# A nanobody against a NIPSNAP domain protein

The target is a NIPSNAP domain-containing protein from the Bacillaceae, and the sequence used here may be a single domain of it. The binding site is a mostly helical surface where hydrophobic side chains lie among polar and charged ones. The binder is a nanobody of 126 residues. Every structure and binding effect described here is a computed prediction, not a measurement.

Target sequence: MVIYRVKTYKISEKNLELFNEFFIQYLFPNQIKNGSSLIGRWVNSSKNKVTAIWAYENYNHYEEIERKIRQTKMHKEAKKRKKELPKLFISSSQEFWEMTGDYKEKERNSSETVDI

Starting nanobody: QVQLQESGGGLVQAGGSLRLSCAASGSISYIFNTGWYRQAPGKEREFVAGINILDNTKYADSVKGRFTISRDNAKNTVYLQMNSLKPEDTAVYYCAVSKTFLGLKVSVKPEEYNYWGQGTQVTVSS

Folding the sequences together gives this model.
Amino acid sequence: MVIYRVKTYKISEKNLELFNEFFIQYLFPNQIKNGSSLIGRWVNSSKNKVTAIWAYENYNHYEEIERKIRQTKMHKEAKKRKKELPKLFISSSQEFWEMTGDYKEKERNSSETVDI
Amino acid sequence: QVQLQESGGGLVQAGGSLRLSCAASGSISYIFNTGWYRQAPGKEREFVAGINILDNTKYADSVKGRFTISRDNAKNTVYLQMNSLKPEDTAVYYCAVSKTFLGLKVSVKPEEYNYWGQGTQVTVSS
């Protein structure tokens, strides 16, 4: 069953752009290369929280991806770069969620006719 | 706002090598693709090589095997290593970046690139 990792960071607004740069350069590529799927990444209106939602096939799939990421050169590069930067976020938390249903609308079958 | 600075152009004899650099500054969040284009006088601008944040690459057939694109995150710089240069490679070389993520694809369409550099001249003599 598909599960969703909801990761939320508390940040200082002054670090938002730097956090976004670090994410794009080091975190996102490593996640995608190793099999994670990003549903989206948002900032709140006060610009002091960032939330990312990732989809996985199941919890074991998540754990396997995280293990692979920790072994990559990019992970080591990310850790080295992070030491050169100011603290990017104050704290973080995560939860794992499931969809309550499939809410995506299906396209109409091409053989069906719509009465006008 | 993104500023792009090309460097590394110049005059070289056929068979020689050059390395172009494209350094990005300003609002560099969400740069997903970097590409190199070139334009010779009287010709349309053509795609040369591109790289995305996943390190997927694409090359024009005319440069495949001779040119290599790479990136350095710490320097916010993308390189184009050009080996075995030919007089036909003579052009102004432009770097460009895109803020649109295309998954595994590397963009080859110039309209998908949001910001462009000023260009650097490469001249390959016989």

Residues are numbered sequentially along each chain, not by an antibody scheme. In the starting model, the binder's CDR1 loop lies along target Glu17, Glu21, Ile24 and Phe28. CDR2 covers a stretch that includes Pro29, Ile32 and Lys33, while CDR3 reaches Phe28. Binder framework residues Asn73 and Asn76 meet target Gln25.

Each step makes one or more substitutions in the running best, which is replaced only when a variant is predicted to bind better.

## The three binding loops

Step 1 changes serine 29 to aspartate in CDR1. Benchmarked against the running best, the variant ranks lower for predicted binding. Ser29 only grazes target Glu17, Asn20 and Glu21, and with aspartate there the binder has no reliable placement. A carboxylate beside two glutamates is probably repelled.

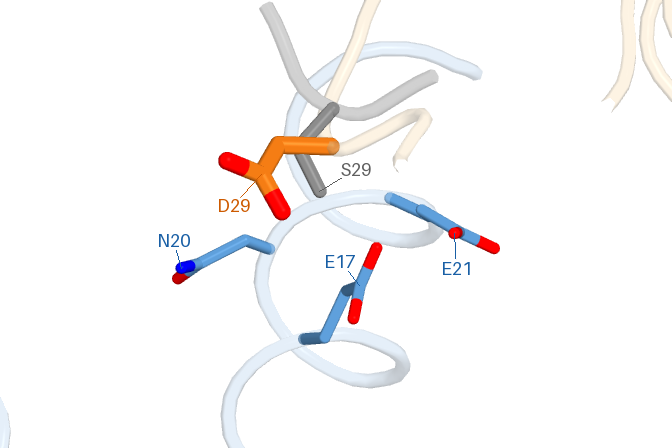
Serine 29 to aspartate, overlaid on the earlier pose near target Glu17, Asn20 and Glu21, with the old side chain gray, the new one orange and target residues blue. The close-ups each come from a single predicted structure, whose polar contacts are dashed; the discussion ignores those that don't recur across predictions.

Step 2 changes leucine 54 to arginine in CDR2. The computed binding call is a loss. Leu54 rests against target Pro29, Ile32 and the long side chain of Lys33, whereas the arginine variant finds no dependable pose. Arginine likely fits this largely nonpolar surface poorly, and it brings a positive charge toward the lysine.

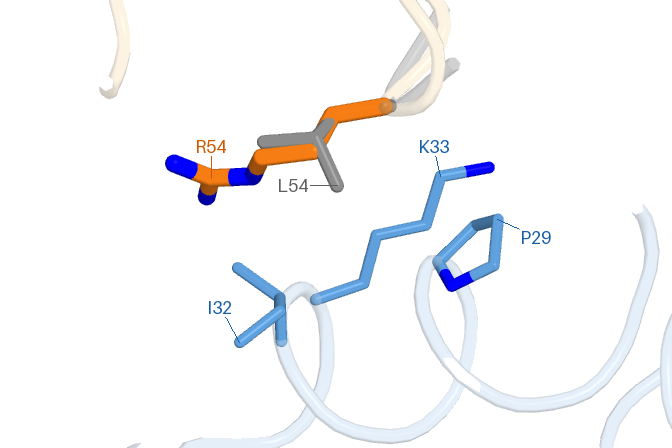
Leucine 54 to arginine, overlaid on the earlier pose beside target Pro29, Ile32 and Lys33.

Step 3 changes serine 98 to glycine in CDR3. In terms of predicted binding, this makes the binder superior to the running best, and Gly98 is carried forward. Neither residue holds a contact with the target, but backbone hydrogen bonds are gained elsewhere, between binder Leu54 and target Lys33 and between binder Asn73 and target Gln25. Glycine permits backbone angles that serine resists, so the effect may come indirectly through loop shape.

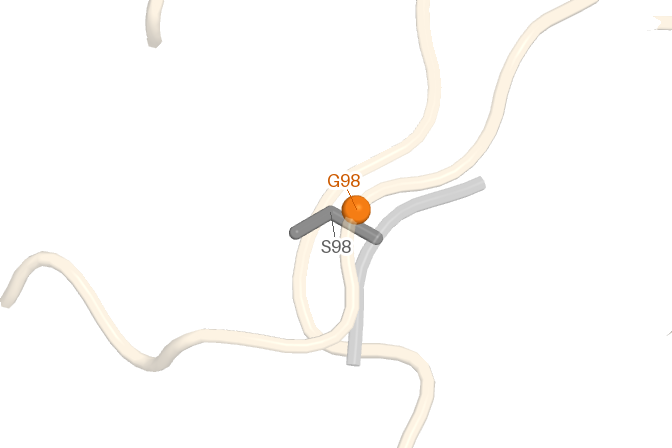
Serine 98 to glycine, with no target residue near enough to draw.

Step 4 changes tyrosine 30 to leucine in CDR1. In comparison to the running best, the variant shows a large predicted loss of affinity. Tyr30 only brushes target Asn20 and Ile24, yet the leucine variant cannot be placed with confidence. Such light contacts do not explain the size of the loss, although a branched aliphatic side chain may sit badly where a flat ring fits.

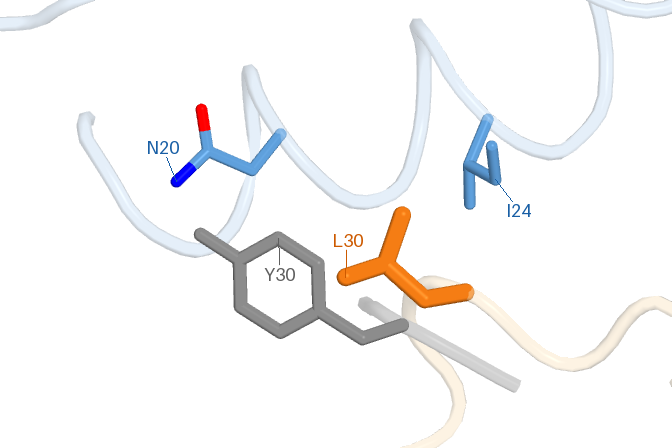
Tyrosine 30 to leucine, near target Asn20 and Ile24.

## The hydrophobic patch and its polar rim

Step 5 combines aspartate 55 to tyrosine in CDR2 with phenylalanine 101 to valine in CDR3. The pair ranks far below the running best for predicted binding. Asp55 forms a salt bridge with target Lys33 and Phe101 lies against target Phe28, while the variant has no trustworthy pose. Tyrosine lacks the charge and valine lacks the reach of a ring, so either substitution could be responsible.

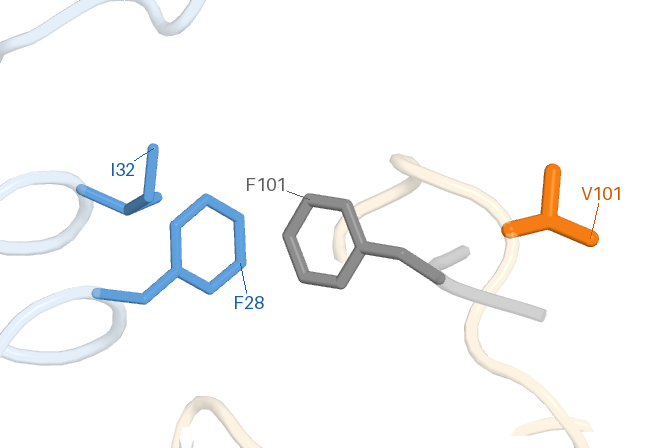
Phenylalanine 101 to valine, overlaid on the earlier pose by target Phe28 and Ile32.

Step 6 makes serine 29 to threonine and phenylalanine 101 to glutamate. The predicted effect on binding is a loss. In the running best, Ser29 sits against target Asn20 and Glu21, and Phe101 against Phe28, but the variant's position is uncertain. Threonine may crowd the first site and glutamate offers a charge to an aromatic surface at the second, though their effects cannot be separated.

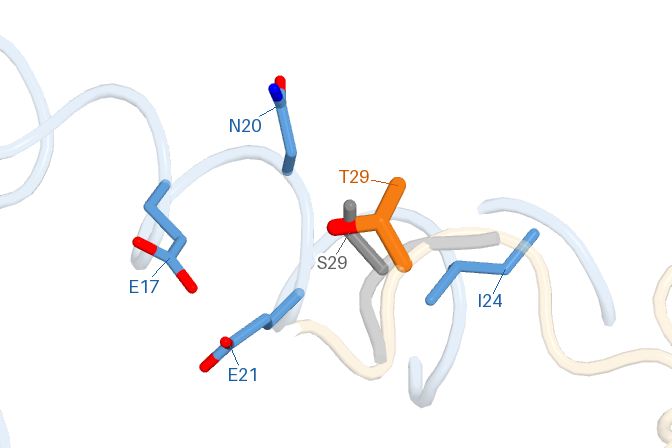
Serine 29 to threonine, among target Glu17, Asn20, Glu21 and Ile24.

Step 7 pairs tyrosine 30 to histidine with aspartate 55 to asparagine. As modelled, these leave the binder far inferior to the running best. No convincing pose remains in which to look for the light contacts of Tyr30 or the salt bridge of Asp55. Both substitutions look conservative, but histidine is shorter and more polar than tyrosine, and asparagine keeps the shape of aspartate without its charge. Either or both may matter.

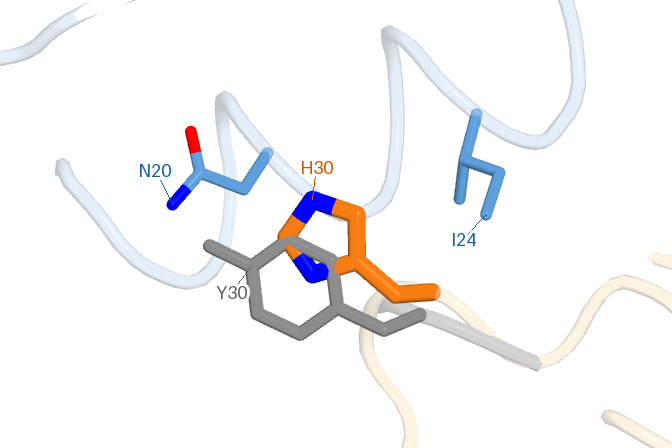
Tyrosine 30 to histidine, overlaid on the earlier pose near target Asn20 and Ile24.

Step 8 changes isoleucine 53 to aspartate in CDR2. Compared with the running best, the variant shows a large drop in computed affinity. Ile53 nestles against target Phe28 and Pro29, and the aspartate variant does not dock reliably. Burying a carboxylate there would probably strip it of water without supplying a polar partner.

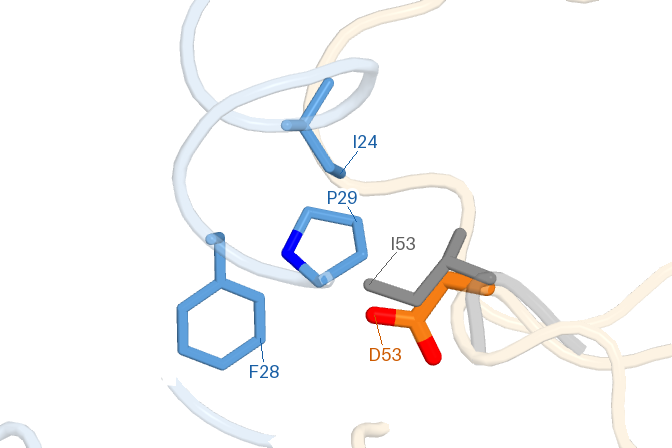
Isoleucine 53 to aspartate, overlaid on the earlier pose by target Ile24, Phe28 and Pro29.

## CDR3 and the surface from Asn20 to Phe28

Step 9 changes glutamate 111 to serine in CDR3. The variant ranks about equally with the running best for predicted binding and is not adopted. Neither side chain makes a lasting contact with the target, which suggests that this charge contributes little to recognition.

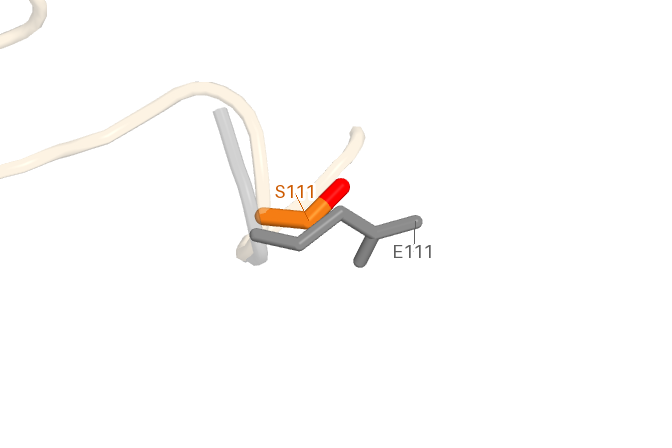
Glutamate 111 to serine, with no target residue within drawing range.

Step 10 changes phenylalanine 101 to tryptophan. The computed binding call is essentially no change, so Phe101 stays. Tryptophan lies against target Phe28 just as phenylalanine does, while binder Ser29 loses its contact with target Asn20. The site appears to have room for the larger ring without rewarding it in this background.

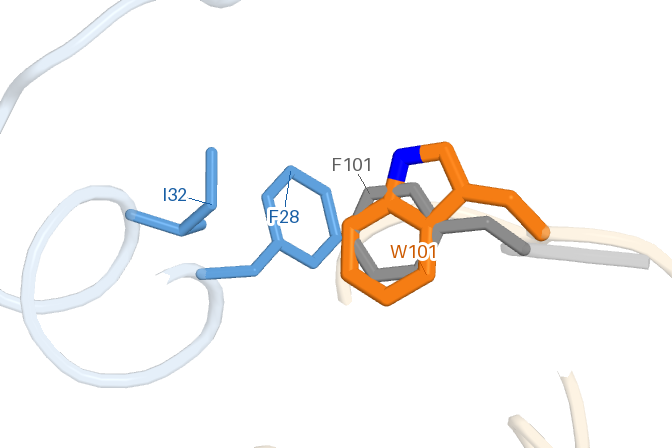
Phenylalanine 101 to tryptophan, beside target Phe28 and Ile32.

Step 11 combines serine 29 to alanine with isoleucine 53 to valine. In terms of binding, the pair is expected to surpass the running best, and both substitutions are carried forward. Ala29 keeps the contact with target Asn20 but not Glu21, and Val53 keeps Phe28 but not Pro29. Meanwhile, binder Tyr30 gains a hydrogen bond to Asn20. Smaller nonpolar side chains may let the loops settle differently, but neither substitution can be credited alone.

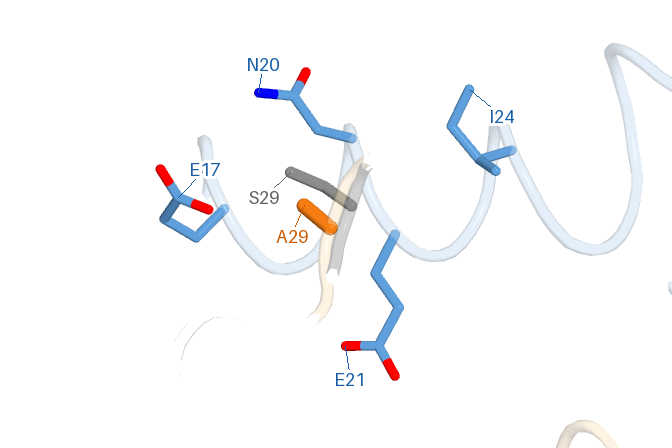
Serine 29 to alanine, among target Glu17, Asn20, Glu21 and Ile24.

## CDR2 at Pro29, Ile32 and Lys33

Step 12 makes leucine 54 to tryptophan and aspartate 55 to lysine. Against the running best, the variant shows a large predicted loss of affinity. The packing of Leu54 and the salt bridge of Asp55 give way to a complex with no credible pose. Tryptophan may be too bulky for the leucine's place, and Lys55 would face the like charge of target Lys33.

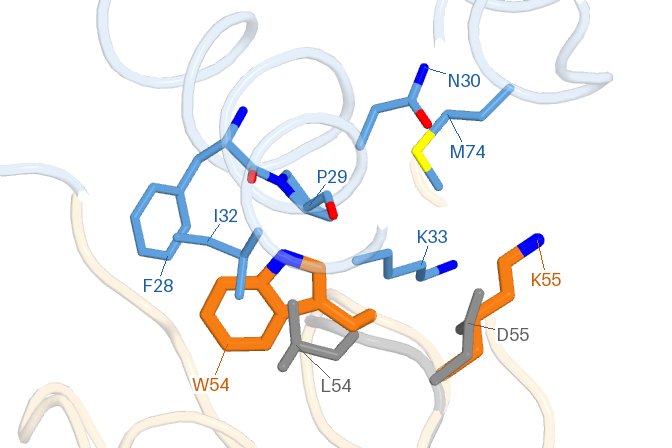
Leucine 54 to tryptophan and aspartate 55 to lysine, overlaid on the earlier pose near target Phe28, Pro29, Asn30, Ile32, Lys33 and Met74.

Step 13 changes leucine 54 to isoleucine. Benchmarked against the running best, the variant ranks lower for modelled binding. Ile54 touches the same target residues, Pro29, Ile32 and Lys33, but the backbone hydrogen bond between binder Asn73 and target Gln25 disappears. Isoleucine branches closer to the backbone than leucine, which may shift how the binder sits.

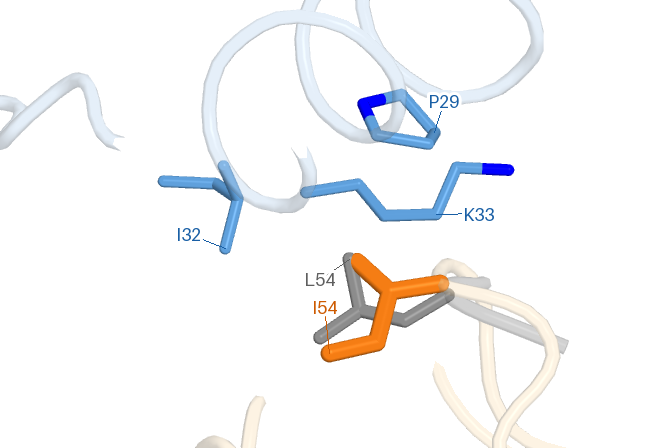
Leucine 54 to isoleucine, against target Pro29, Ile32 and Lys33.

## CDR3 and the neighbouring loops

Step 14 combines phenylalanine 101 to tryptophan with leucine 104 to glycine. The computed binding call is a gain, and both are carried forward. Trp101 maintains the contact with target Phe28, while position 104 has no stable target contact before or after. Binder Tyr30 now packs against target Ile24, and the salt bridge from Asp55 to Lys33 is lost, so a gain evidently does not require it. Tryptophan alone was neutral in step 10, which hints at a role for Gly104, but the background has since changed and the glycine is not tested alone.

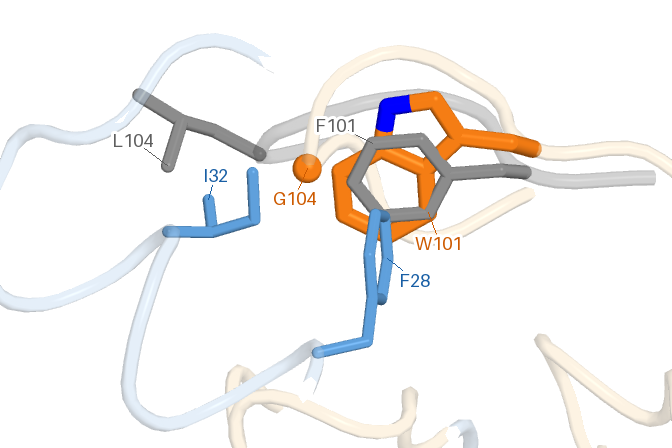
Phenylalanine 101 to tryptophan and leucine 104 to glycine, with target Phe28 and Ile32.

Step 15 makes lysine 99 to phenylalanine and threonine 100 to arginine in CDR3. For predicted binding, the result is inferior to the running best. Neither position engages the target steadily, with old or new side chains. However, binder Tyr30 loses its hydrogen bond to target Asn20 and its packing on Asn20 and Ile24, suggesting that a change in CDR3 can disturb CDR1.

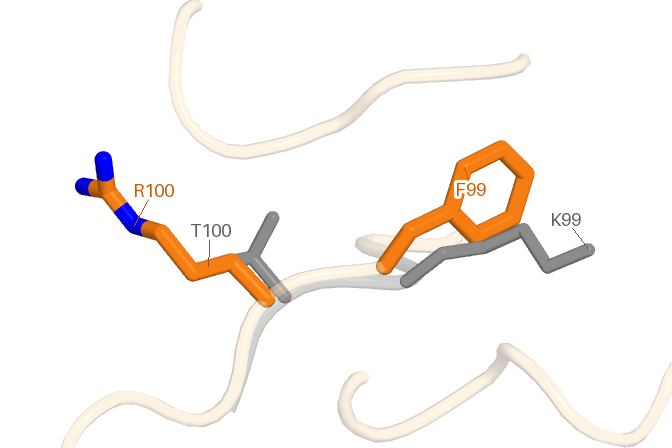
Lysine 99 to phenylalanine and threonine 100 to arginine, with no target residue close enough to show.

Step 16 pairs tyrosine 30 to glycine with leucine 54 to isoleucine. Relative to the running best, the variant is predicted to lose affinity. Gly30 gives up the tyrosine's contacts with target Asn20 and only skims Ile24. Ile54 keeps the leucine's packing but not its backbone hydrogen bond to Lys33. Elsewhere, binder Ala29 loses a contact with target Glu21, and Trp101 gains one with Ile32. The loss is milder than with Leu30 in an earlier background, so the missing ring is probably not the whole explanation for step 4.

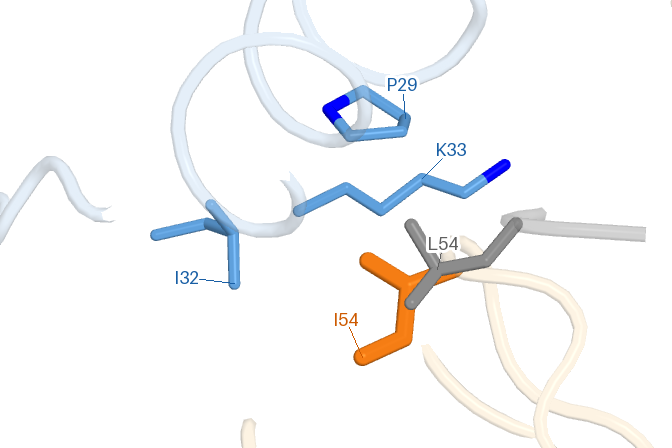
Leucine 54 to isoleucine, beside target Pro29, Ile32 and Lys33.

Step 17 makes leucine 54 to isoleucine alone. This variant ranks below the running best for computed binding. The packing at position 54 persists, but the backbone hydrogen bond to target Lys33 goes, as does the contact of binder Tyr30 with target Ile24. The Asp55 salt bridge returns, apparently without compensating. Isoleucine has now lowered predicted binding in two backgrounds, which points to shape mattering as well as hydrophobicity.

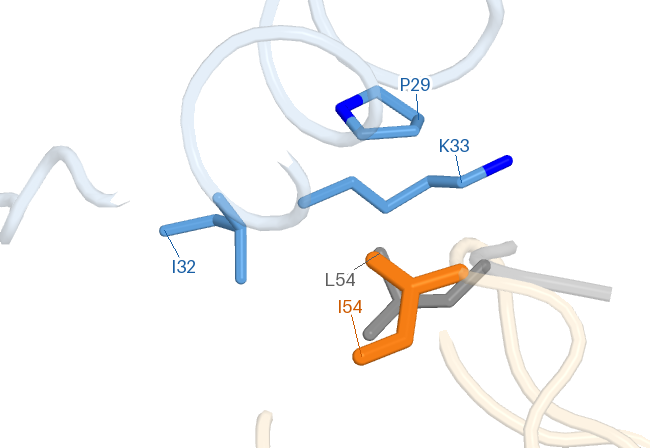
Leucine 54 to isoleucine, shown with target Pro29, Ile32 and Lys33.

Step 18 combines leucine 54 to isoleucine with lysine 99 to phenylalanine. The predicted binding call is a loss. Ile54 again keeps its packing and loses the backbone hydrogen bond to target Lys33, and the Asp55 salt bridge reappears. Phe99, like the lysine, makes no steady target contact, yet binder Tyr30 lets go of both Asn20 and Ile24. The Asn20 contacts vanish in both Phe99 variants but survive with Ile54 alone, which implicates Phe99 in that disturbance.

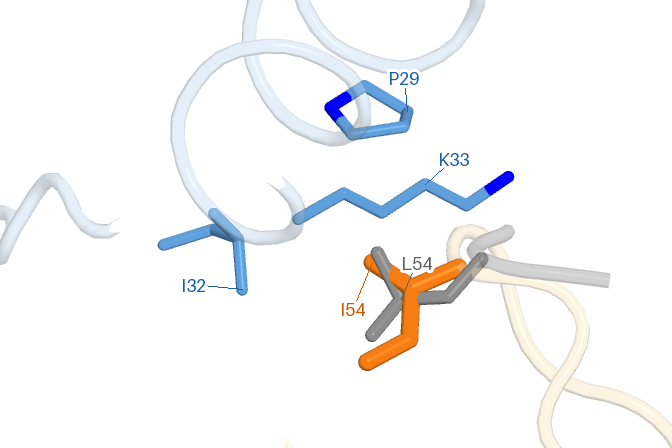
Leucine 54 to isoleucine, next to target Pro29, Ile32 and Lys33.

## The assembled interface

The best design overall comes from step 14. It carries serine 29 to alanine, isoleucine 53 to valine, serine 98 to glycine, phenylalanine 101 to tryptophan and leucine 104 to glycine. It is predicted to bind far better than the starting nanobody, although confidence in its modelled interface is only moderate.

Final nanobody: QVQLQESGGGLVQAGGSLRLSCAASGSIAYIFNTGWYRQAPGKEREFVAGINVLDNTKYADSVKGRFTISRDNAKNTVYLQMNSLKPEDTAVYYCAVGKTWLGGKVSVKPEEYNYWGQGTQVTVSS

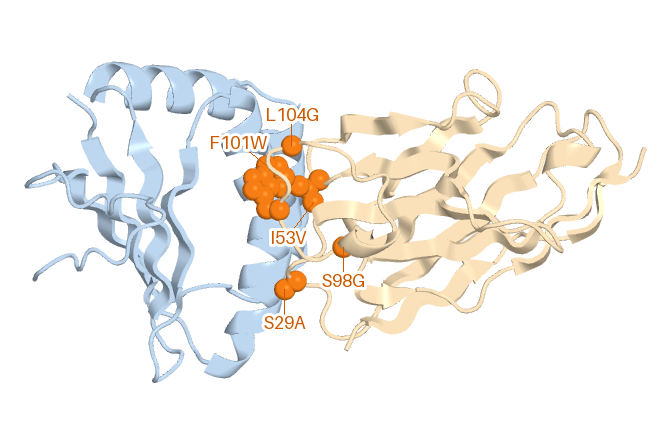
The final complex, with the target pale blue, the binder pale orange and the side chains that differ from the start as orange spheres.

## What the target wants from a binder

The predictions favor hydrophobic cover over target Ile24, Phe28, Pro29 and Ile32, with hydrogen bonds at the edges. Binder Phe32 spans Ile24 and Phe28, and an aromatic residue at 101 also meets Phe28. Leucine is preferred at 54, where it packs on Pro29, Ile32 and Lys33. Tyrosine is preferred at 30, where it bonds to Asn20 and lies on Ile24. Binder Ile28 contacts target Glu21, and Asn73 and Asn76 hydrogen-bond to Gln25, though these three and Phe32 are never varied.

The favored design also has a small, uncharged residue at 29, a modest nonpolar one at 53, and glycines at 98 and 104, away from direct contact. Of these, only Gly98 is shown to help by itself. Asp55 is best kept, since every variant replacing it has far weaker predicted binding, but each of those carries another substitution and the salt bridge itself seems dispensable.

The predictions disfavor aspartate at 29 or 53, arginine or even isoleucine at 54, and leucine at 30. They also warrant caution with nonaromatic residues at 101 and with CDR3 substitutions that pull Tyr30 away from the target.